# Reading a 73-residue minibinder against a spore coat protein, residue by residue

The target is a spore coat protein from Radiobacillus; the sequence may be only one domain of it.

Target sequence: MTLPAIDLGLMTEHLSAHKGLIHKLRMYEGMVSYPTLRFLLELNQEMLHAHVEAMMAFIHPNYHGEVAIPPLPVLSLEELHGNGNIASQKSDKAITMESKSSSKMMANENFMSASLMKDANVRSVHVEMSYQQSTMQQLYREFADRMGWSIVTPTSERNQAEIYNHFYHMFSNE

Starting binder: MTVAELYRAAERLERRADGPSPSEAVRIVRRIEDAIRAEARETTDPDDIAILLKIEKMLYKVLREAYRRKIRF

Here is the predicted structure of the unmutated complex.
Amino acid sequence: MTLPAIDLGLMTEHLSAHKGLIHKLRMYEGMVSYPTLRFLLELNQEMLHAHVEAMMAFIHPNYHGEVAIPPLPVLSLEELHGNGNIASQKSDKAITMESKSSSKMMANENFMSASLMKDANVRSVHVEMSYQQSTMQQLYREFADRMGWSIVTPTSERNQAEIYNHFYHMFSNE
Amino acid sequence: MTVAELYRAAERLERRADGPSPSEAVRIVRRIEDAIRAEARETTDPDDIAILLKIEKMLYKVLREAYRRKIRF
Repeated sequence: MTLPAIDLGLMTEHLSAHKGLIHKLRMYEGMVSYPTLRFLLELNQEMLHAHVEAMMAFIHPNYHGEVAIPPLPVLSLEELHGNGNIASQKSDKAITMESKSSSKMMANENFMSASLMKDANVRSVHVEMSYQQSTMQQLYREFADRMGWSIVTPTSERNQAEIYNHFYHMFSNE
Repeated sequence: MTVAELYRAAERLERRADGPSPSEAVRIVRRIEDAIRAEARETTDPDDIAILLKIEKMLYKVLREAYRRKIRF
């Protein structure tokens, strides 16, 4: 059974993107000092390999089975931050921010592609791949937050309450 | 469970001659991950945290292998 042409074409683009990102993340792994960041880069690479294996199964001419990808670990970096006396390096921050951005972009691209895919299993796996890329983005963000590399500015309670009340009245006056 | 016990549990899972199915692997891995989180709450020792991260990596490789074996052709 052959794939829909659009599913194959989109997966061709995703396979190329996964190869490039895997190569970059492997290079990053050798440039970082923090064990937690090294772990995230390694996990990211393993995840991308699992995505490649799923896509290769879809495009294989003789495979007929349902395809699934392994779930990511359920992690809390608050508890697993391993940041003892290791000095922060400039490369660690830059690599964290770039890897976060790459994961965000791949999540967006995978979800957009999933919305165009015709095969139900190809579509569902690409939605899951998008979720996993978004999870990697969140993990890099959490690491950056714990390192003090992020700026998070909350809104005021007053501004938030004013917005809530505006929409509460809007939807209550039906 | 101690860090050493968690490491040995991950090793046994990794080295099983008859590797687990995807669903069995997920169940076992999730149980060990719960114990990792519990142990991580009890320790601030950087060496122990580093070992717990290594265990998480071992567990994900087990999952990936179980899913890879499911793809037959």

Every structure and every verdict on binding below was computed, and nothing was measured in a lab.

## Val26, on helix 2

Step 1 was V26I, made on the starting design, which served as the first baseline. Val26 sits on the binder's helix 2 and touched the target's Pro71, a loop residue. The mutation adds one carbon to a side chain that stays nonpolar.

By the score, the variant was level with the baseline, which stayed as it was. Ile26 still touched Pro71, while the binder's Arg30 lost its own contact with that proline. Swapping one small greasy side chain for a slightly larger one probably changed too little to matter.

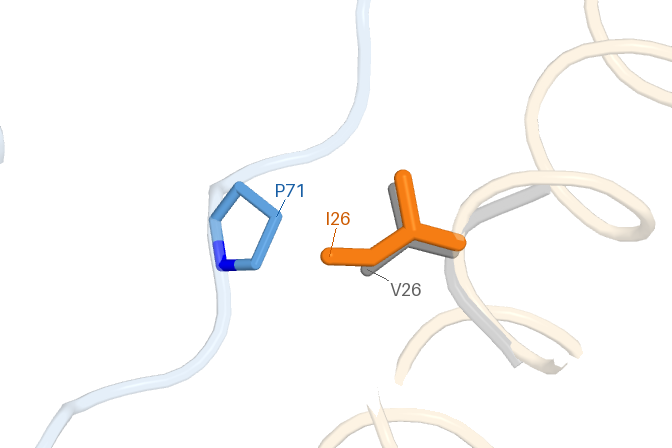
V26I on the binder, with the target's Pro71; the old side chain is gray, the new one orange and the target's residues blue. Here and below, any dashes link polar atoms that lie close in one sampled model; only those that persist from model to model count as bonds in the text.

## Arg37 and Arg30 on helix 2, and Phe73 at the chain end

Step 2 combined R37K/F73H. Arg37, on helix 2, lay against the target's Val74 and its side chain hydrogen-bonded to that residue's backbone. Phe73, the binder's last residue, touched the target's His60 and Tyr63.

The model saw the pair as neither more nor less likely to bind, so the baseline was kept. Lys37 stayed against Val74 but lost the hydrogen bond, and His73 had no lasting contact with the target. Lysine keeps the positive charge of arginine, which may be part of why the change at 37 was tolerated.

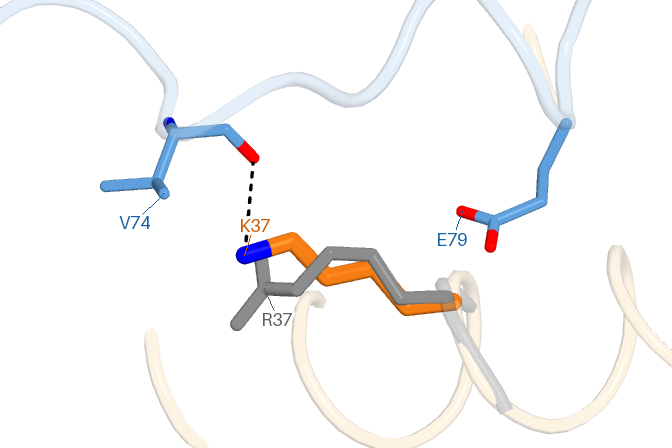
R37K on the binder, with the target's Val74 and Glu79.

Step 3 was R30F alone. Arg30, also on helix 2, touched the target's Pro71 and Val74, and its side chain hydrogen-bonded to the backbone of Leu72. Phenylalanine is bulky and nonpolar, and its side chain cannot form that kind of bond.

This variant was far inferior by the score, and the baseline stood. Phe30 kept only Pro71. Elsewhere, the binder's Leu63 picked up the target's Pro70, while Ile49 lost Leu80. The likely reason is the missing polar group: ring contact with a proline did not make up for it.

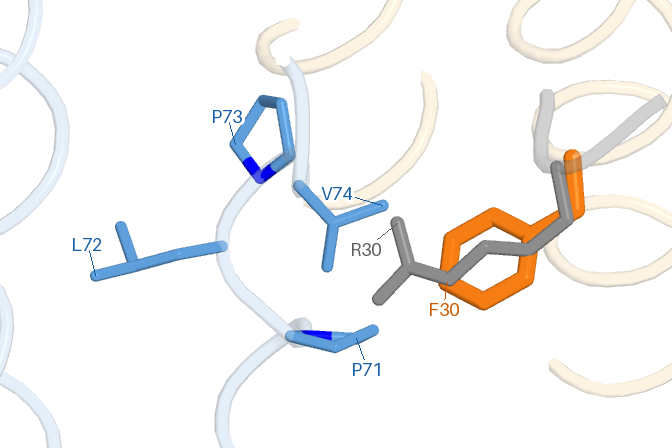
R30F on the binder, with the target's Pro71, Leu72, Pro73 and Val74.

Step 4 paired R37K with a different change at the chain end, F73L. The old contacts were those of step 2: Arg37 on the target's Val74, and Phe73 on His60 and Tyr63.

The result was a tie with the baseline, which was not replaced. Lys37 again kept Val74 without the hydrogen bond. Leu73 held both His60 and Tyr63, and the binder's Arg68 gained a salt bridge with the target's Glu53. Leucine is nonpolar like phenylalanine, which fits the contacts it kept.

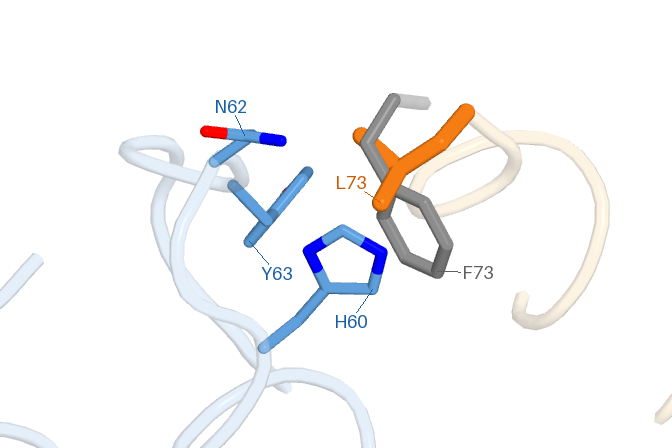
F73L on the binder, with the target's His60, Asn62 and Tyr63.

Step 5 was R30E/F73P. It put a negative charge where Arg30 had reached Pro71, Val74 and the backbone of Leu72 on the target, and a proline where Phe73 had touched His60 and Tyr63.

The double mutant was expected to hurt binding, plainly though not drastically, and the baseline remained. Glu30 made no stable contact with the target, and Pro73 kept only His60. The binder's Ala40 also lost the target's Glu79, while Thr44 gained His81. Losing the arginine's contacts is a plausible cause, but the two mutations were never separated.

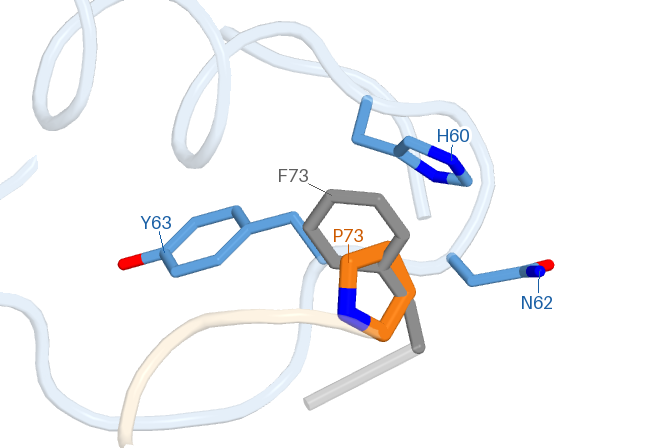
F73P on the binder, with the target's His60, Asn62 and Tyr63.

## The long face of helix 3

Step 6 was Y67K/R68Y, two neighbors near the end of the binder's helix 3. Tyr67 lay over a target loop, touching Ala68, Ile69, Pro70 and Pro71. Arg68 sat against the target's Glu53.

The variant was much less likely to bind, by the model, and was dropped. It had no confidently placed complex, so there are no new contacts to read. The pair removed an aromatic ring from a mostly nonpolar patch and a positive charge from beside an acid; either loss could have contributed.

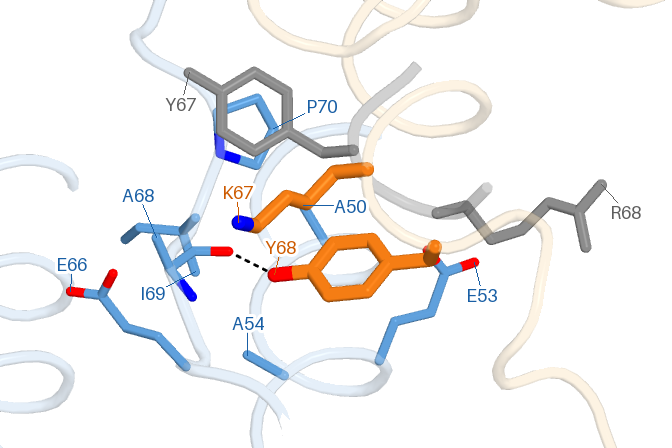
Y67K and R68Y on the binder, with the target's Ala50, Glu53, Ala54, Glu66, Ala68, Ile69 and Pro70.

Step 7 was R30I/Y60R. Arg30 had the contacts described above. Tyr60, in the middle of helix 3, touched six target residues: Leu43, Glu46 and Met47 on a helix, and Pro70, Leu72 and Pro73 on a loop.

This one was far inferior by the score, leaving the baseline in place. The model could not place the variant on the target with confidence. Arginine at 60 puts a charge among mainly nonpolar neighbors, and isoleucine at 30 cannot replace arginine's side-chain hydrogen bond, but the step cannot say which mattered more.

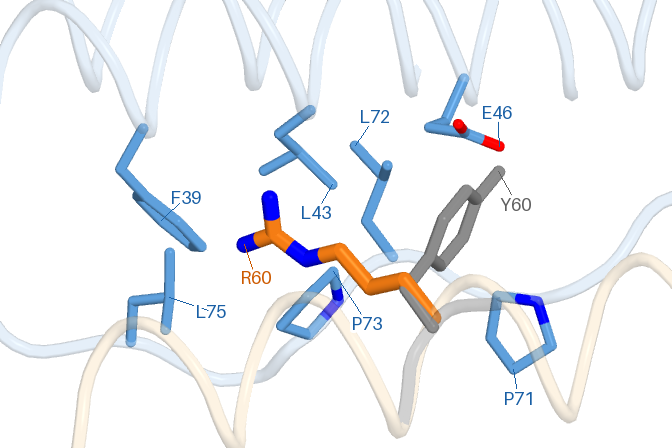
Y60R on the binder, laid onto the earlier design's pose, with the target's Phe39, Leu43, Glu46, Pro71, Leu72, Pro73 and Leu75.

Step 8 was R64Y/Y67L. Arg64, on helix 3, formed salt bridges with the target's Glu46 and Glu53 and lay against His49 and Ala50. Tyr67 covered the target's loop from Ala68 to Pro71.

The two together were expected to hurt badly, and the baseline held. Again no trustworthy arrangement of the complex emerged. Tyrosine is uncharged and cannot form the two salt bridges, a likely part of the problem, though the change at 67 came along with it.

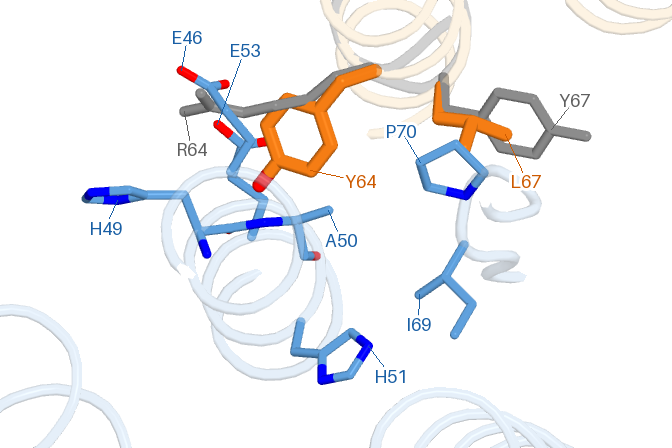
R64Y and Y67L on the binder, laid onto the earlier design's pose, with the target's Glu46, His49, Ala50, His51, Glu53, Ile69 and Pro70.

Step 9 was P46G/L53V. Pro46, near the start of helix 3, came only close to the target's Gly84. Leu53, further along, touched the target's Phe39 and Leu80.

By the score the variant was far inferior, so it was not carried forward. Its position on the target could not be modelled with confidence. Valine is smaller than leucine and would fill less space between Phe39 and Leu80, while glycine makes a helix more flexible than proline does at its start. Either effect is possible.

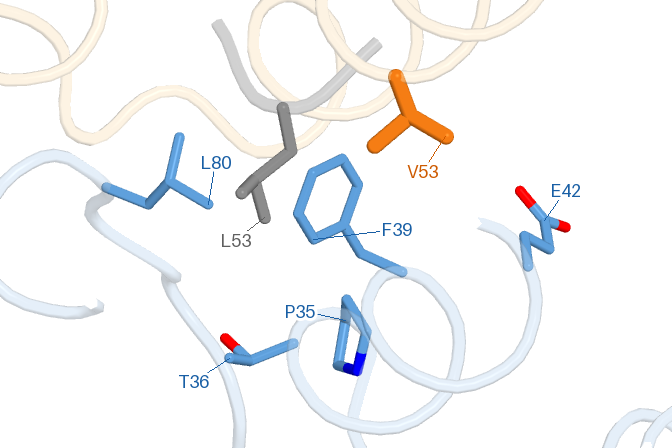
L53V on the binder, with the target's Pro35, Thr36, Phe39, Glu42 and Leu80.

Step 10 was L52E/R68D, two acids on helix 3. Leu52 had touched the target's Leu80, and Arg68 had sat against its Glu53.

The model rated this pair much less likely to bind, and the baseline was unchanged. Glu52 found no steady partner, and Asp68 ended up near Glu53, negative beside negative. The binder's Arg30, Ala40 and Leu53 lost contacts with the target's Val74, Glu79 and Leu80, respectively. Charge repulsion at 68 is a reasonable suspect, as is the acid that replaced a greasy residue at 52.

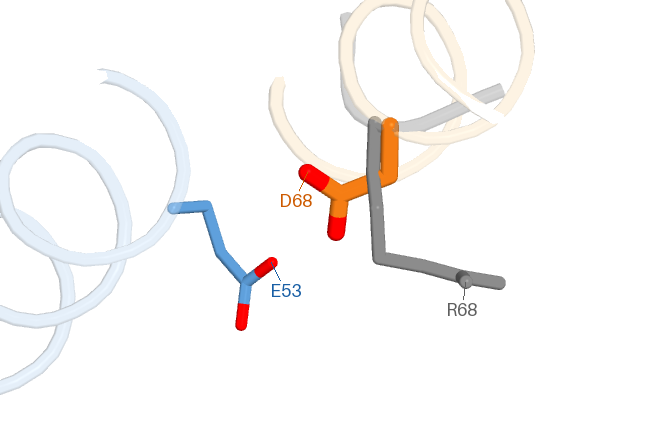
R68D on the binder, with the target's Glu53.

Step 11 was R30I/L53M. It returned to Arg30, with its contacts to the target's Pro71, Val74 and Leu72 backbone, and to Leu53, which touched Phe39 and Leu80.

Far inferior by the score, it left the baseline standing. No reliable pose was available to show where Ile30 or Met53 went. The lost arginine side chain is again a likely contributor, while the effect of methionine at 53 stays unknown.

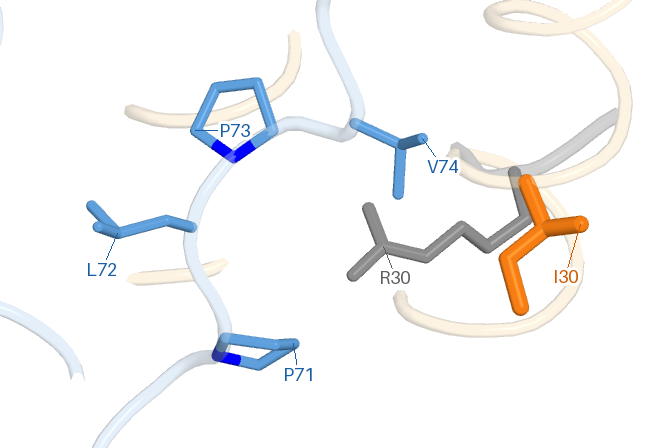
R30I on the binder, laid onto the earlier design's pose, with the target's Pro71, Leu72, Pro73 and Val74.

Step 12 was L63F/Y67W, two larger aromatic residues on helix 3. Leu63 had touched the target's Pro71, and Tyr67 had covered Ala68, Ile69, Pro70 and Pro71.

The pair was expected to hurt strongly, and the baseline survived. The variant's complex was not modelled confidently. Both new side chains are bigger than the old ones, so crowding near the loop is possible, but no contacts are available to confirm it.

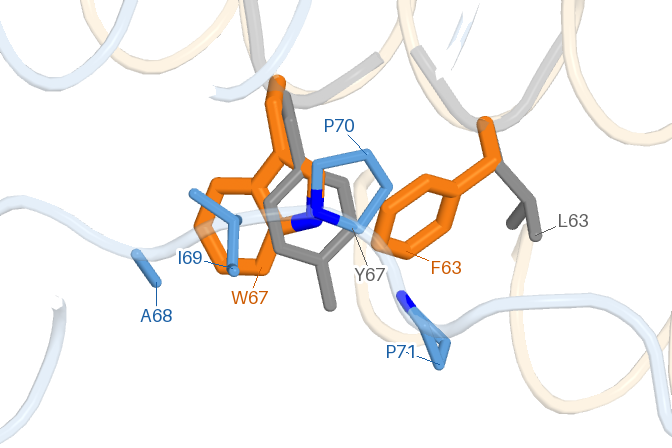
L63F and Y67W on the binder, laid onto the earlier design's pose, with the target's Ala68, Ile69, Pro70 and Pro71.

## Positions 57, 60 and 71 of helix 3

Step 13 was Y60L/I71T. Tyr60 had its six target contacts, and Ile71, near the binder's end, touched the target's Ala57 and Tyr63.

The variant was inferior by the score, by a plain margin, and the baseline stayed. Leu60 kept only Leu43 and Pro73, whereas Thr71 kept both of its partners. The binder's Lys61 and Leu63 also lost the target's Glu46 and Pro71. The smaller side chain at 60 probably covered less of the target, though the step does not isolate it.

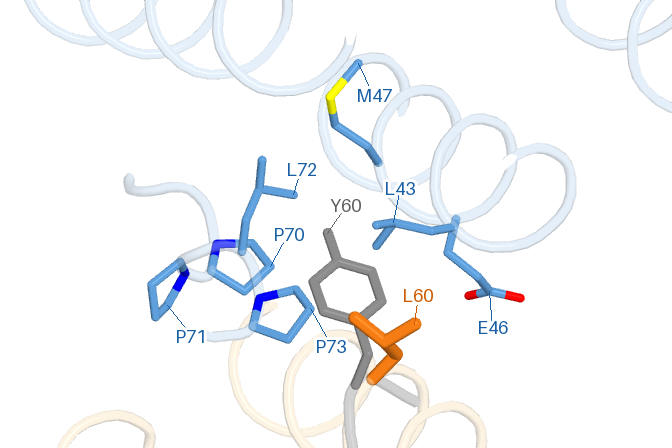
Y60L on the binder, with the target's Leu43, Glu46, Met47, Pro70, Pro71, Leu72 and Pro73.

Step 14 changed the same end position alone: I71M. The old residue was again Ile71, resting on the target's Ala57 and Tyr63.

This variant was superior by the score and became the new baseline. Met71 kept both contacts and added the target's Glu53, Ala54 and Val67, while the binder's Arg68 gained a salt bridge with Glu53. Methionine is longer than isoleucine and still nonpolar, which likely let it cover more of this patch.

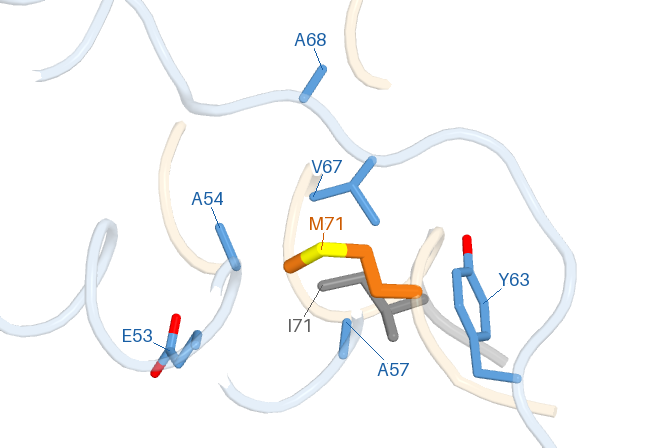
I71M on the binder, with the target's Glu53, Ala54, Ala57, Tyr63, Val67 and Ala68.

Step 15, built on that Met71 design, was K57L/Y60F. Lys57, on helix 3, formed a salt bridge with the target's Glu42. Tyr60 still sat among the target's Leu43, Glu46, Met47, Pro70, Leu72 and Pro73.

By the model the pair was more likely to bind, and it took over as the baseline. Leu57 gave up the salt bridge but touched Phe39, Glu42 and Leu43. Phe60 kept all six of the tyrosine's partners and added Pro71. The binder's Leu53 gained Thr36, while Glu33 and Arg37 each lost a contact with Val74. More nonpolar surface against nonpolar neighbors is the likely reason, with the credit shared between the two mutations.

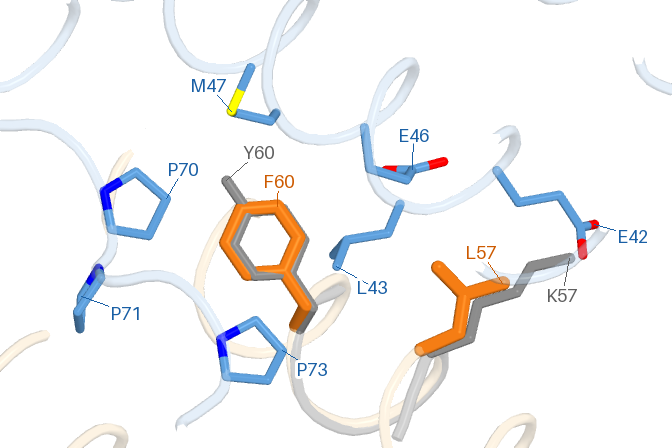
K57L and Y60F on the binder, with the target's Glu42, Leu43, Glu46, Met47, Pro70, Pro71 and Pro73.

## Glu33 and Tyr67, facing the target's loop

Step 16 was E33S, on the updated baseline. Glu33, on helix 2, touched the target's Pro73. Serine is shorter and carries no charge.

The score put it even with the baseline, which was kept. Ser33 only came near the target's Val74, while the binder's Arg37 regained contact with that residue. Glu33 had just the one contact to lose, so a small effect is unsurprising.

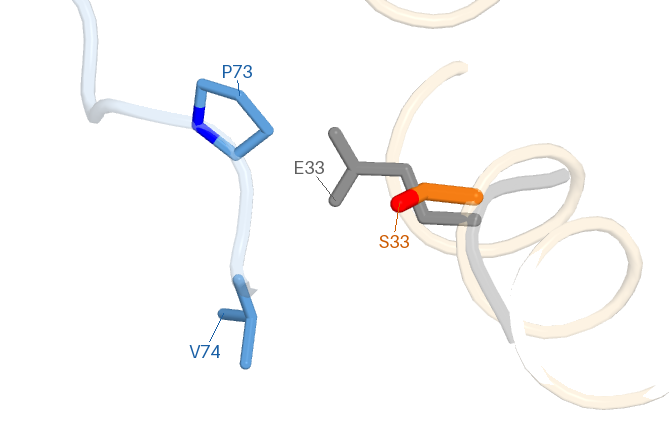
E33S on the binder, with the target's Pro73 and Val74.

Step 17 was Y67N, this time with no partner mutation. Tyr67 touched the target's Ala68, Ile69, Pro70 and Pro71, and asparagine is smaller and more polar.

The model found no real difference, and the baseline stayed. Asn67 touched Ile69 and Pro70, and its side chain hydrogen-bonded to the backbone of Ala68. The binder's Ala40 and Leu52 gained Leu80, while Arg30 lost Pro71 and Arg64 lost its packing against Glu53. The new hydrogen bond may have offset the lost ring.

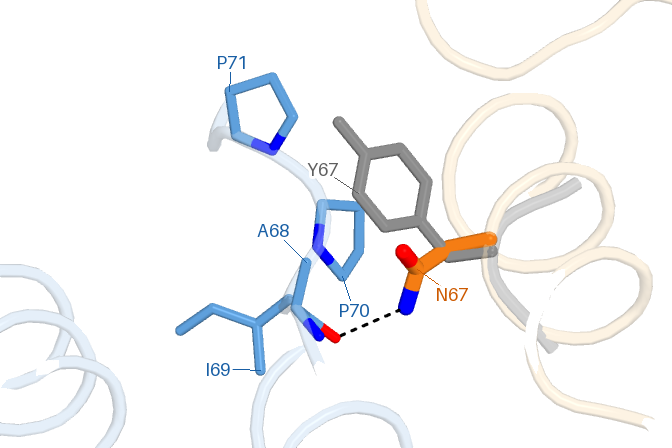
Y67N on the binder, with the target's Ala68, Ile69, Pro70 and Pro71.

The best design overall was therefore the one from step 15, which carries K57L, Y60F and I71M. It was far superior to the starting design by the score.

Final binder: MTVAELYRAAERLERRADGPSPSEAVRIVRRIEDAIRAEARETTDPDDIAILLKIELMLFKVLREAYRRKMRF

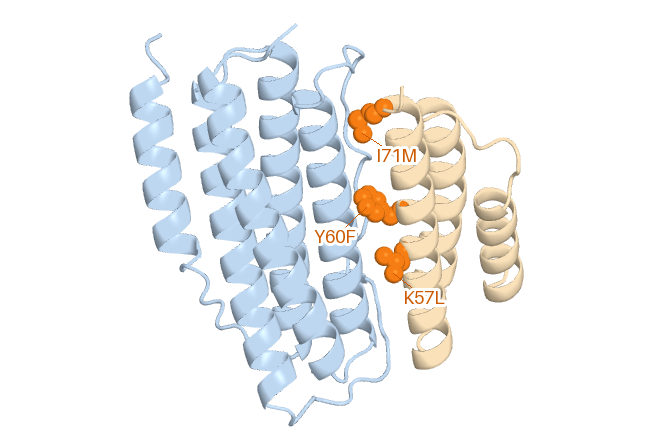
The whole final complex, with the target in pale blue, the binder in pale orange and the side chains that differ from the start as orange spheres.

## What this target wants from a binder

The predictions favor a broad nonpolar strip along helix 3. Position 60 sits at its center, between a target helix (Leu43, Met47) and the proline-rich loop. An aromatic residue looks best there: phenylalanine was in a winning pair, while leucine and arginine were in losing ones. Leucine at 57 shared that win, which suggests that the salt bridge to Glu42 can be given up. Position 71 favors a long, flexible, nonpolar side chain, and methionine earned that on its own.

On helix 2, the predictions favor keeping Arg30, whose side chain reaches the backbone of the target's Leu72. Phenylalanine alone was far worse there, and every pair that replaced this arginine also lost.

Arg64 and Arg68 face the target's acidic Glu46 and Glu53, so positive charge makes sense there and negative charge is best avoided. The evidence comes only from paired mutations, as it does for keeping leucine at 52, 53 and 63.

Other positions look forgiving. Val26 and Glu33 tolerated single changes, and lysine at 37 was neutral alongside histidine or leucine at 73. Tyr67 is subtler: three pairs that changed it failed badly, yet asparagine alone, on the later baseline, cost nothing. Those failures should not be pinned on the loss of the tyrosine by itself.